# Mutating a minibinder against a FeoA family protein

Target, a FeoA family protein from Methanococcales: MESLSNKSPGTYTVLNMNGDFKKLCELGIRIGSKITIISSNIDPMIIRVGNSKIAIGKEIANYILVE

Starting binder, 81 residues: SSSSPITVVLKLDKGDKESIEKAKKFFEKFLEHLKEEGEEDEDQKVKVIIITKDGSVAKVADPVKPKEIEEVFEEFLEKLQ

The predicted pose of the binder on its target:
């Protein structure tokens, strides 16, 4: 189980989320969600959740635990 | 029919100068990414969401053109005073 902020491009499943980020759930990021990392070499990270493209700050991504 | 907005989500815990400069670099890098991917045209919209330390939402802007992001952020900064 690793933070999303530490992952390379690829598709991952959310296993847990530290912190209370209700807005992330509204964006489709919740336990069991698939997240595809498009770019992780910059801050923001560029990800895709469903049909939505999201540029997410690495500090926020650090609270999302995947795999 | 048109492109969906790209959502930009960042955390801004404090309104101090260092945190504001980090946020400006964050937006600069995002805009460079859009330019590299060819997504900076007038049809692409961007939705900016700013989250505070405790996870509450400090700002949600209506979708704007990429060139308008700086204006949205500066308006947010004025409200922080």

The binder's first strand pairs with target K53, A55 and G57 through backbone hydrogen bonds. Its first helix lies against target D43, P44 and I46, while its second strand meets target F21, K23 and L27. All structures and binding effects here are computed, not measured. Each mutant is compared with the parent sequence, the best design up to that point.

## 1. V8I/F30N/E39D/D54I

What does V8I/F30N/E39D/D54I do to the starting binder?

Prediction: Predicted affinity decreases sharply. In the parent sequence, binder V8 and F30 rest on target A55, F30 also covers target P44, and binder E39 forms a salt bridge with target K53. The mutant cannot be placed reliably; losing the aromatic ring is one possible cause.

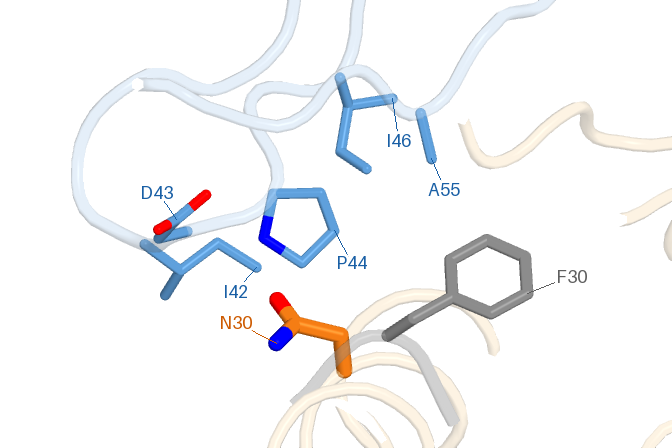
F30N overlaid on the parent pose near target P44 and A55, with the old side chain gray, the new orange and target residues blue. Here and below, any dashes link polar atoms that lie close in one sampled model; a bond that most other predictions lack is treated as absent in the text.

## 2. K11R/F26L/K29V/F30W

How does K11R/F26L/K29V/F30W fare?

Prediction: It is predicted to be highly damaging. It replaces both binder phenylalanines that cover target P44, along with the lysine paired with target E59. No dependable model of the complex emerges, so the new contacts are unknown.

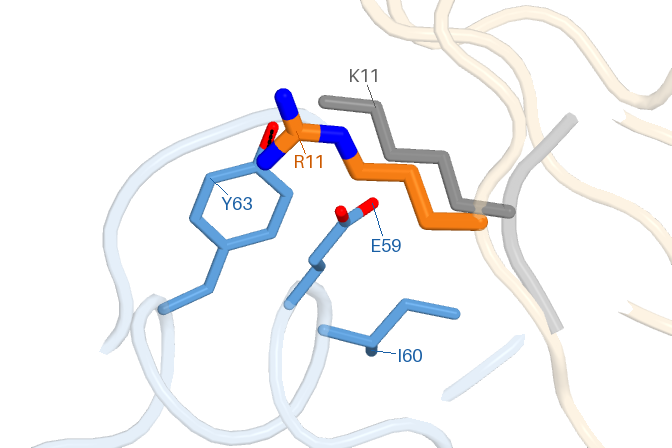
K11R beside target E59, I60 and Y63.

## 3. V9M/L10E

What follows from V9M/L10E in the first strand?

Prediction: The predicted effect is strongly negative. Binder M9 keeps valine's backbone hydrogen bonds and additionally reaches target L24 and L27, while position 10 stays marginal to the interface. These contacts do not explain the loss, though a charge replacing leucine might destabilize the binder's fold.

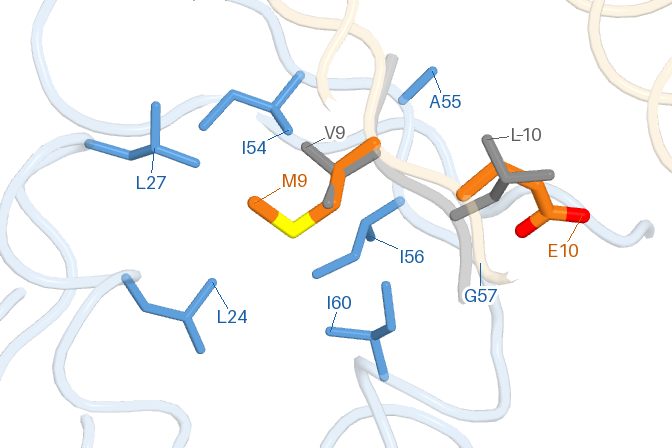
V9M/L10E with target L24, L27 and I60.

## 4. I6N/T7S/V8P/I51A

Does I6N/T7S/V8P/I51A help or hurt?

Prediction: Predicted affinity is much lower. The mutant has no trustworthy placement on the target. Proline lacks a backbone NH and may distort the pairing strand, while alanine removes most of the side chain that met target F21.

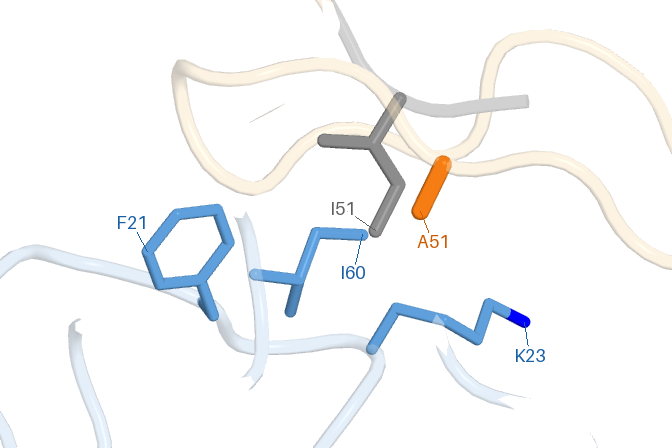
I51A overlaid on the parent pose near target F21, K23 and I60.

## 5. K11M/K29N

What happens with K11M/K29N?

Prediction: Predicted affinity increases, and this mutant becomes the parent sequence. Binder position 11 gives up a salt bridge to target E59 and a hydrogen bond to target Y63, but methionine nestles among target F21, E59, I60 and Y63. A flexible nonpolar chain plausibly suits this largely hydrophobic patch. On the helix, binder N29 hydrogen bonds to the backbone of target D43, which lysine only grazed. Either mutation could be responsible.

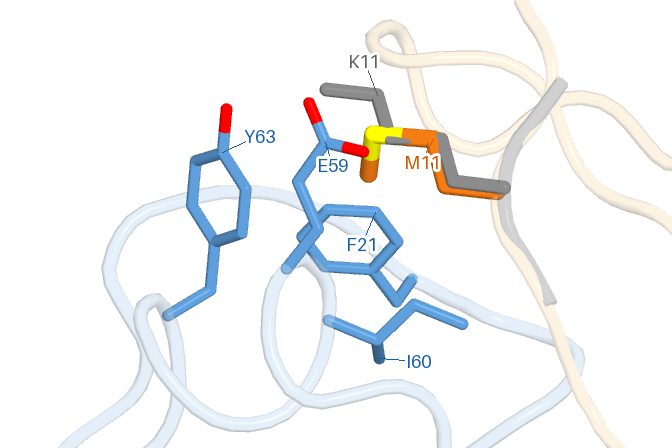
K11M among target F21, E59, I60 and Y63.

## 6. I6P/L10F/E39G/V57L

How does I6P/L10F/E39G/V57L compare?

Prediction: It is predicted to be severely deleterious. Target K53 loses most of its contact with binder position 6 and its salt bridge to position 39, and binder L57 lets go of target K23. Binder E37 and A58 pick up these lysines, apparently without compensating.

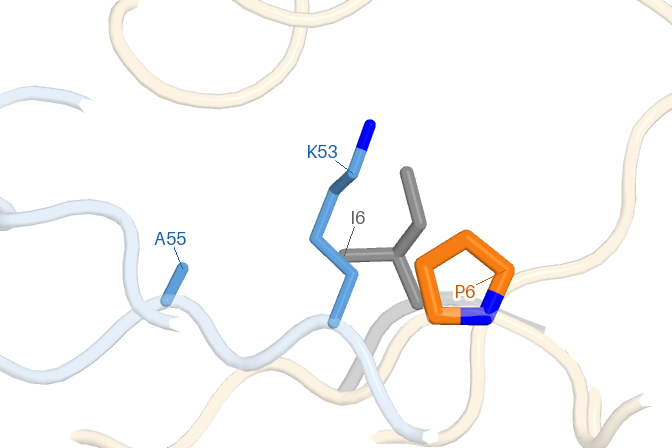
I6P near target K53 and A55.

## 7. N29L/D54Y

What is the effect of N29L/D54Y?

Prediction: Predicted affinity decreases greatly. Leucine's side chain cannot make asparagine's hydrogen bond to target D43, which may contribute. Binder M11 also loses target F21, and Y54, like the aspartate before it, only brushes target D20.

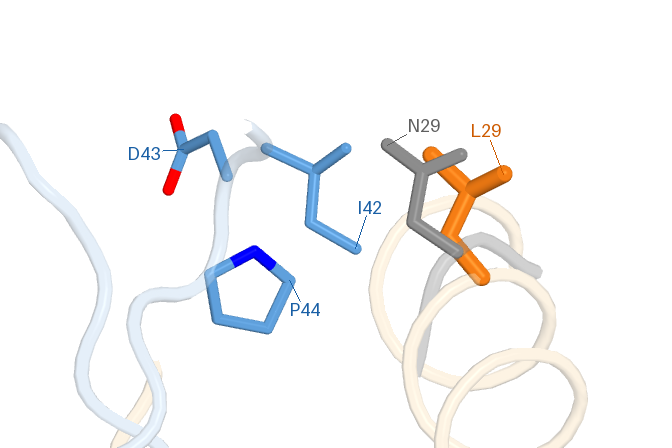
N29L beside target I42, D43 and P44.

## 8. V8W/E39Y/I49V/K53Y

Where does V8W/E39Y/I49V/K53Y lead?

Prediction: To far lower predicted affinity. Binder W8 reaches target I46 and I54, and binder Y53 hydrogen bonds to target Y63. However, the salt bridge to target K53 disappears, and the shorter binder V49 no longer holds target K23 and L27. The losses seem to outweigh the gains.

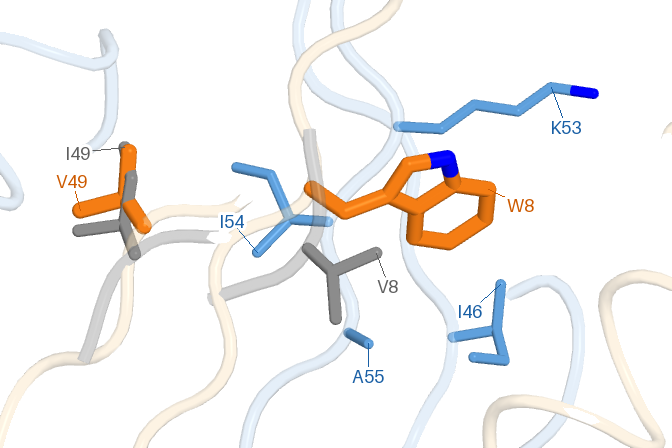
V8W/I49V near target I46, I54 and A55, with the parent binder overlaid on the new pose.

## 9. F30M/I51V

What comes of F30M/I51V?

Prediction: The predicted effect is large and negative. Binder M30 keeps target P44 but loses target A55, whereas V51 retains isoleucine's partners. This suggests that the broad ring at position 30 matters, although the mutations are not separated.

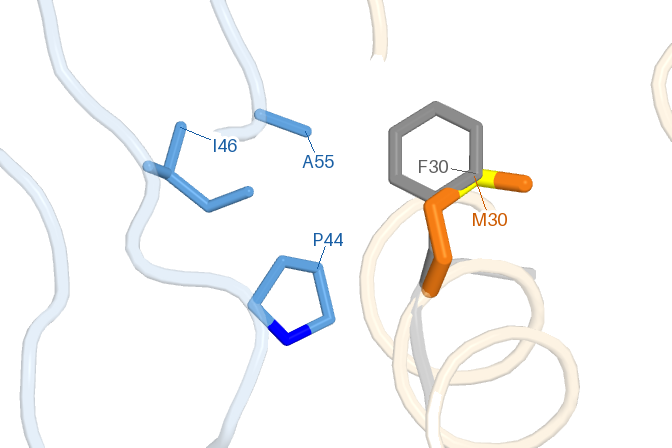
F30M with target P44, I46 and A55.

## 10. K53W/G55A

How do the binder loop mutations K53W/G55A perform?

Prediction: Predicted affinity is lower. Two peripheral positions gain contacts, W53 with target E59 and A55 with target F21. Binder I51 meanwhile separates from target I60, so the added bulk may disturb existing packing.

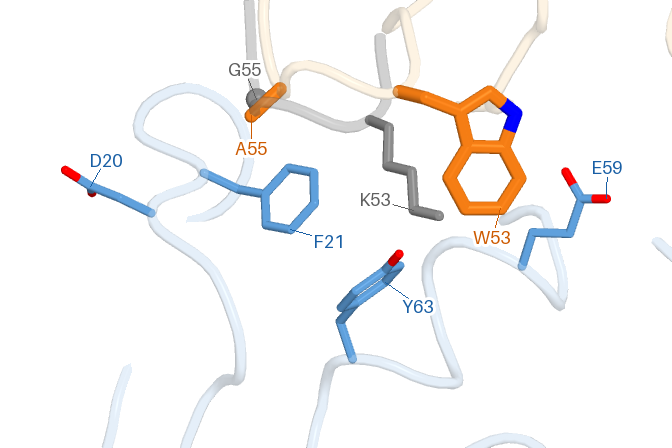
K53W/G55A near target F21, E59 and Y63.

## 11. V9M/F26V/I51Y/G55V

What about V9M/F26V/I51Y/G55V?

Prediction: This set is predicted to be very damaging. Binder M9 trades target I60 for other hydrophobic neighbors, V26 falls short of target G57, and binder T7 loses its backbone hydrogen bond to target K53. Larger side chains may be shifting the paired strands.

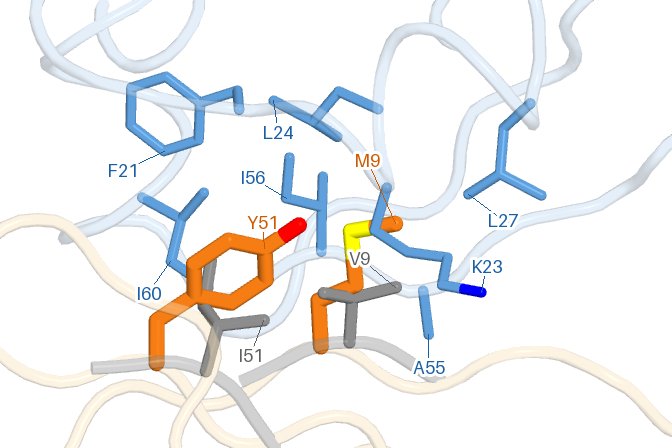
V9M/I51Y among target F21, L24, L27 and I60.

## 12. M11H/F30A

Which way does M11H/F30A move the design?

Prediction: Predicted affinity decreases steeply. Binder H11 hydrogen bonds to target E59 but gives up target F21 and Y63, and A30 scarcely reaches target P44 and A55. Thinner packing at both patches is a likely cause.

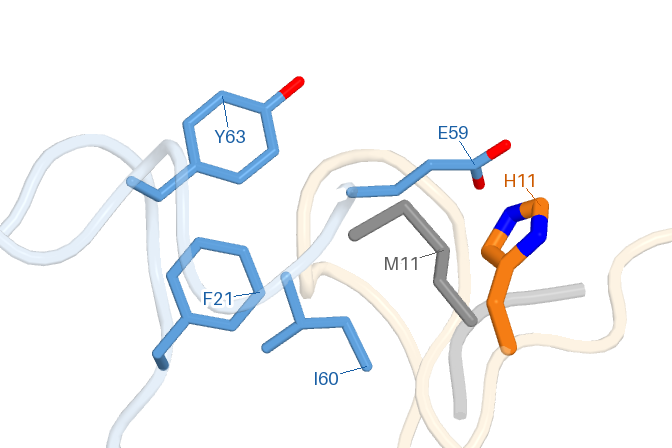
M11H with target F21, E59, I60 and Y63.

## 13. K53L/D54H

What does K53L/D54H do in the binder loop?

Prediction: The predicted effect is negative. Both positions remain at the fringe of the interface, and binder I51 gains target K23. The contacts offer no clear explanation.

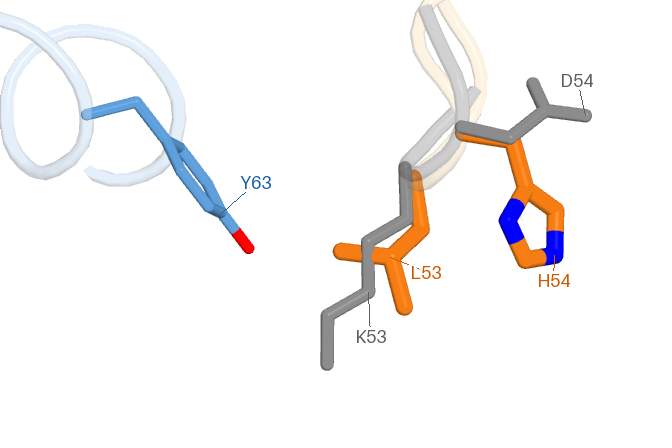
K53L/D54H near target Y63.

## 14. I51F/G55H

How does the design respond to I51F/G55H?

Prediction: The pair is predicted to be neutral and is not carried forward. Binder F51 adds target K23 and L24, and H55 hydrogen bonds to target Y63. Binder M11 loses that tyrosine and V8 loses target A55, perhaps cancelling the gains.

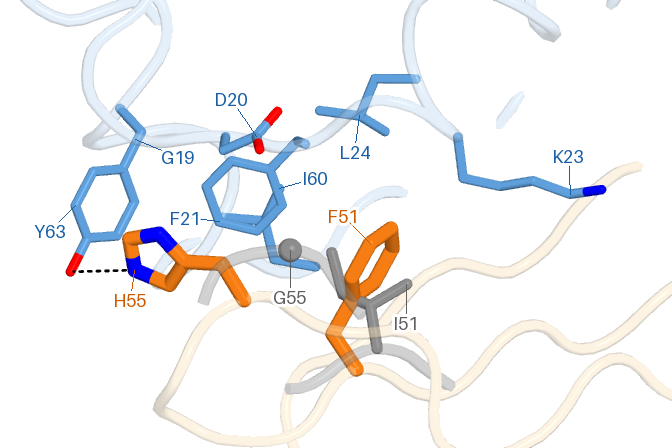
I51F/G55H among target F21, K23, L24 and Y63.

## 15. T7I/K25S/D54N/V60E

What results from T7I/K25S/D54N/V60E?

Prediction: It is predicted to be beneficial, and all four mutations enter the parent sequence. Binder I7, β-branched like threonine but nonpolar, keeps the strand pairing and adds contact with target I54. On the third strand, binder E60 forms a salt bridge with target K23, which valine hardly reached. Binder S25 and N54 make little or no contact, so the other two seem likelier contributors.

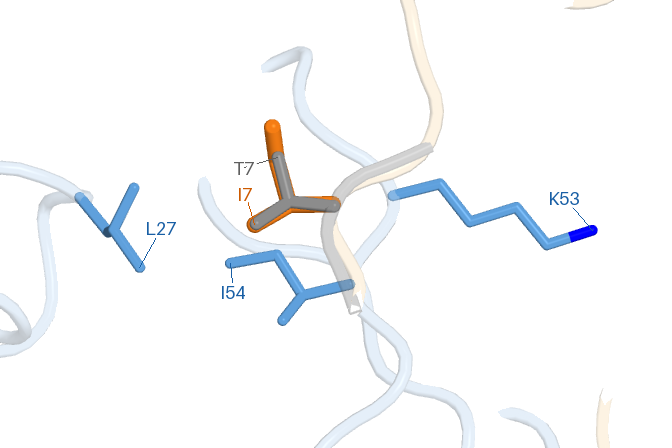
T7I beside target L27, K53 and I54.

## 16. L10A/M11F/F26E/E39H

Is L10A/M11F/F26E/E39H a gain or a loss?

Prediction: Predicted affinity is far lower. Binder E26 puts a negative charge beside target D43, where repulsion is likely, and binder N29 loses its hydrogen bond there. Binder H39 drops the salt bridge to target K53, and F11 misses target F21.

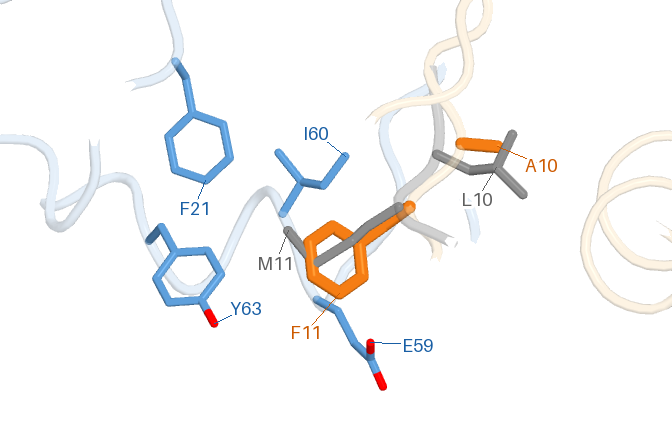
L10A/M11F near target F21, E59, I60 and Y63.

## 17. L12V/F26Q

What does L12V/F26Q bring?

Prediction: Predicted affinity is higher, and both mutations are kept. Binder Q26 still lies against target D43 and P44 and now hydrogen bonds to target D43 and E59, although binder I7 loses target I54. A neutral amide can donate hydrogen bonds to acids that would repel glutamate. Position 12 makes no lasting target contact, but an indirect contribution remains possible.

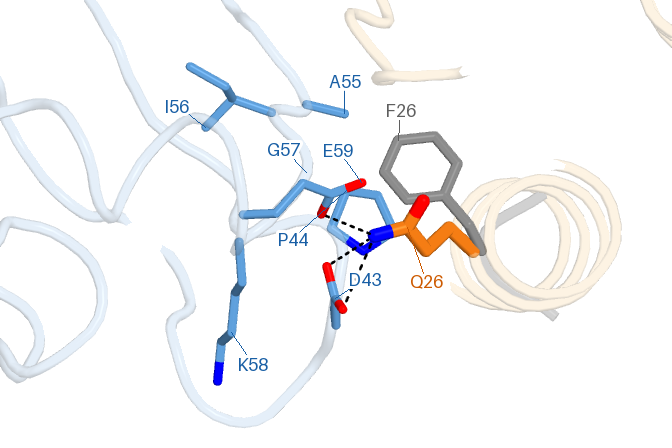
F26Q with target D43, P44 and E59.

## The final design

The best design overall is T7I/K11M/L12V/K25S/F26Q/K29N/D54N/V60E, with a confidently modelled interface and much higher predicted affinity than the start.

Final sequence: SSSSPIIVVLMVDKGDKESIEKAKSQFENFLEHLKEEGEEDEDQKVKVIIITKNGSVAKEADPVKPKEIEEVFEEFLEKLQ

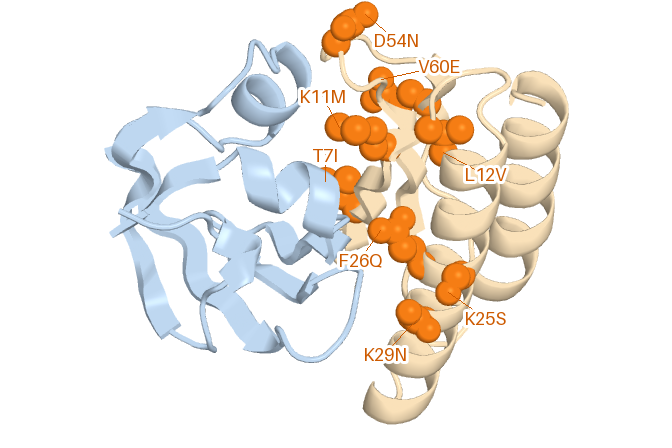
The final complex, with the target pale blue, the binder pale orange and mutated side chains as orange spheres.

## What does this target want from a binder?

The predictions favor a strand whose positions 7 and 9 pair with the backbone of target K53, A55 and G57, with β-branched nonpolar residues at binder positions 6 to 9. Around it, they favor methionine at 11 against target I60 and Y63, phenylalanine at 30 over target P44 and A55, and sizable hydrophobic residues at 49 and 51 for target F21, K23 and L27.

The preferred polar groups are neutral amides at binder positions 26 and 29 near target D43, and glutamates at 39 and 60 opposite target K53 and K23.

The predictions disfavor proline in the pairing strand, methionine at 9, an acid at 26 and replacement of binder F30. Extra bulk in binder loop 53 to 55 brings no predicted gain. Because every mutant combines mutations, each single-position preference remains an inference.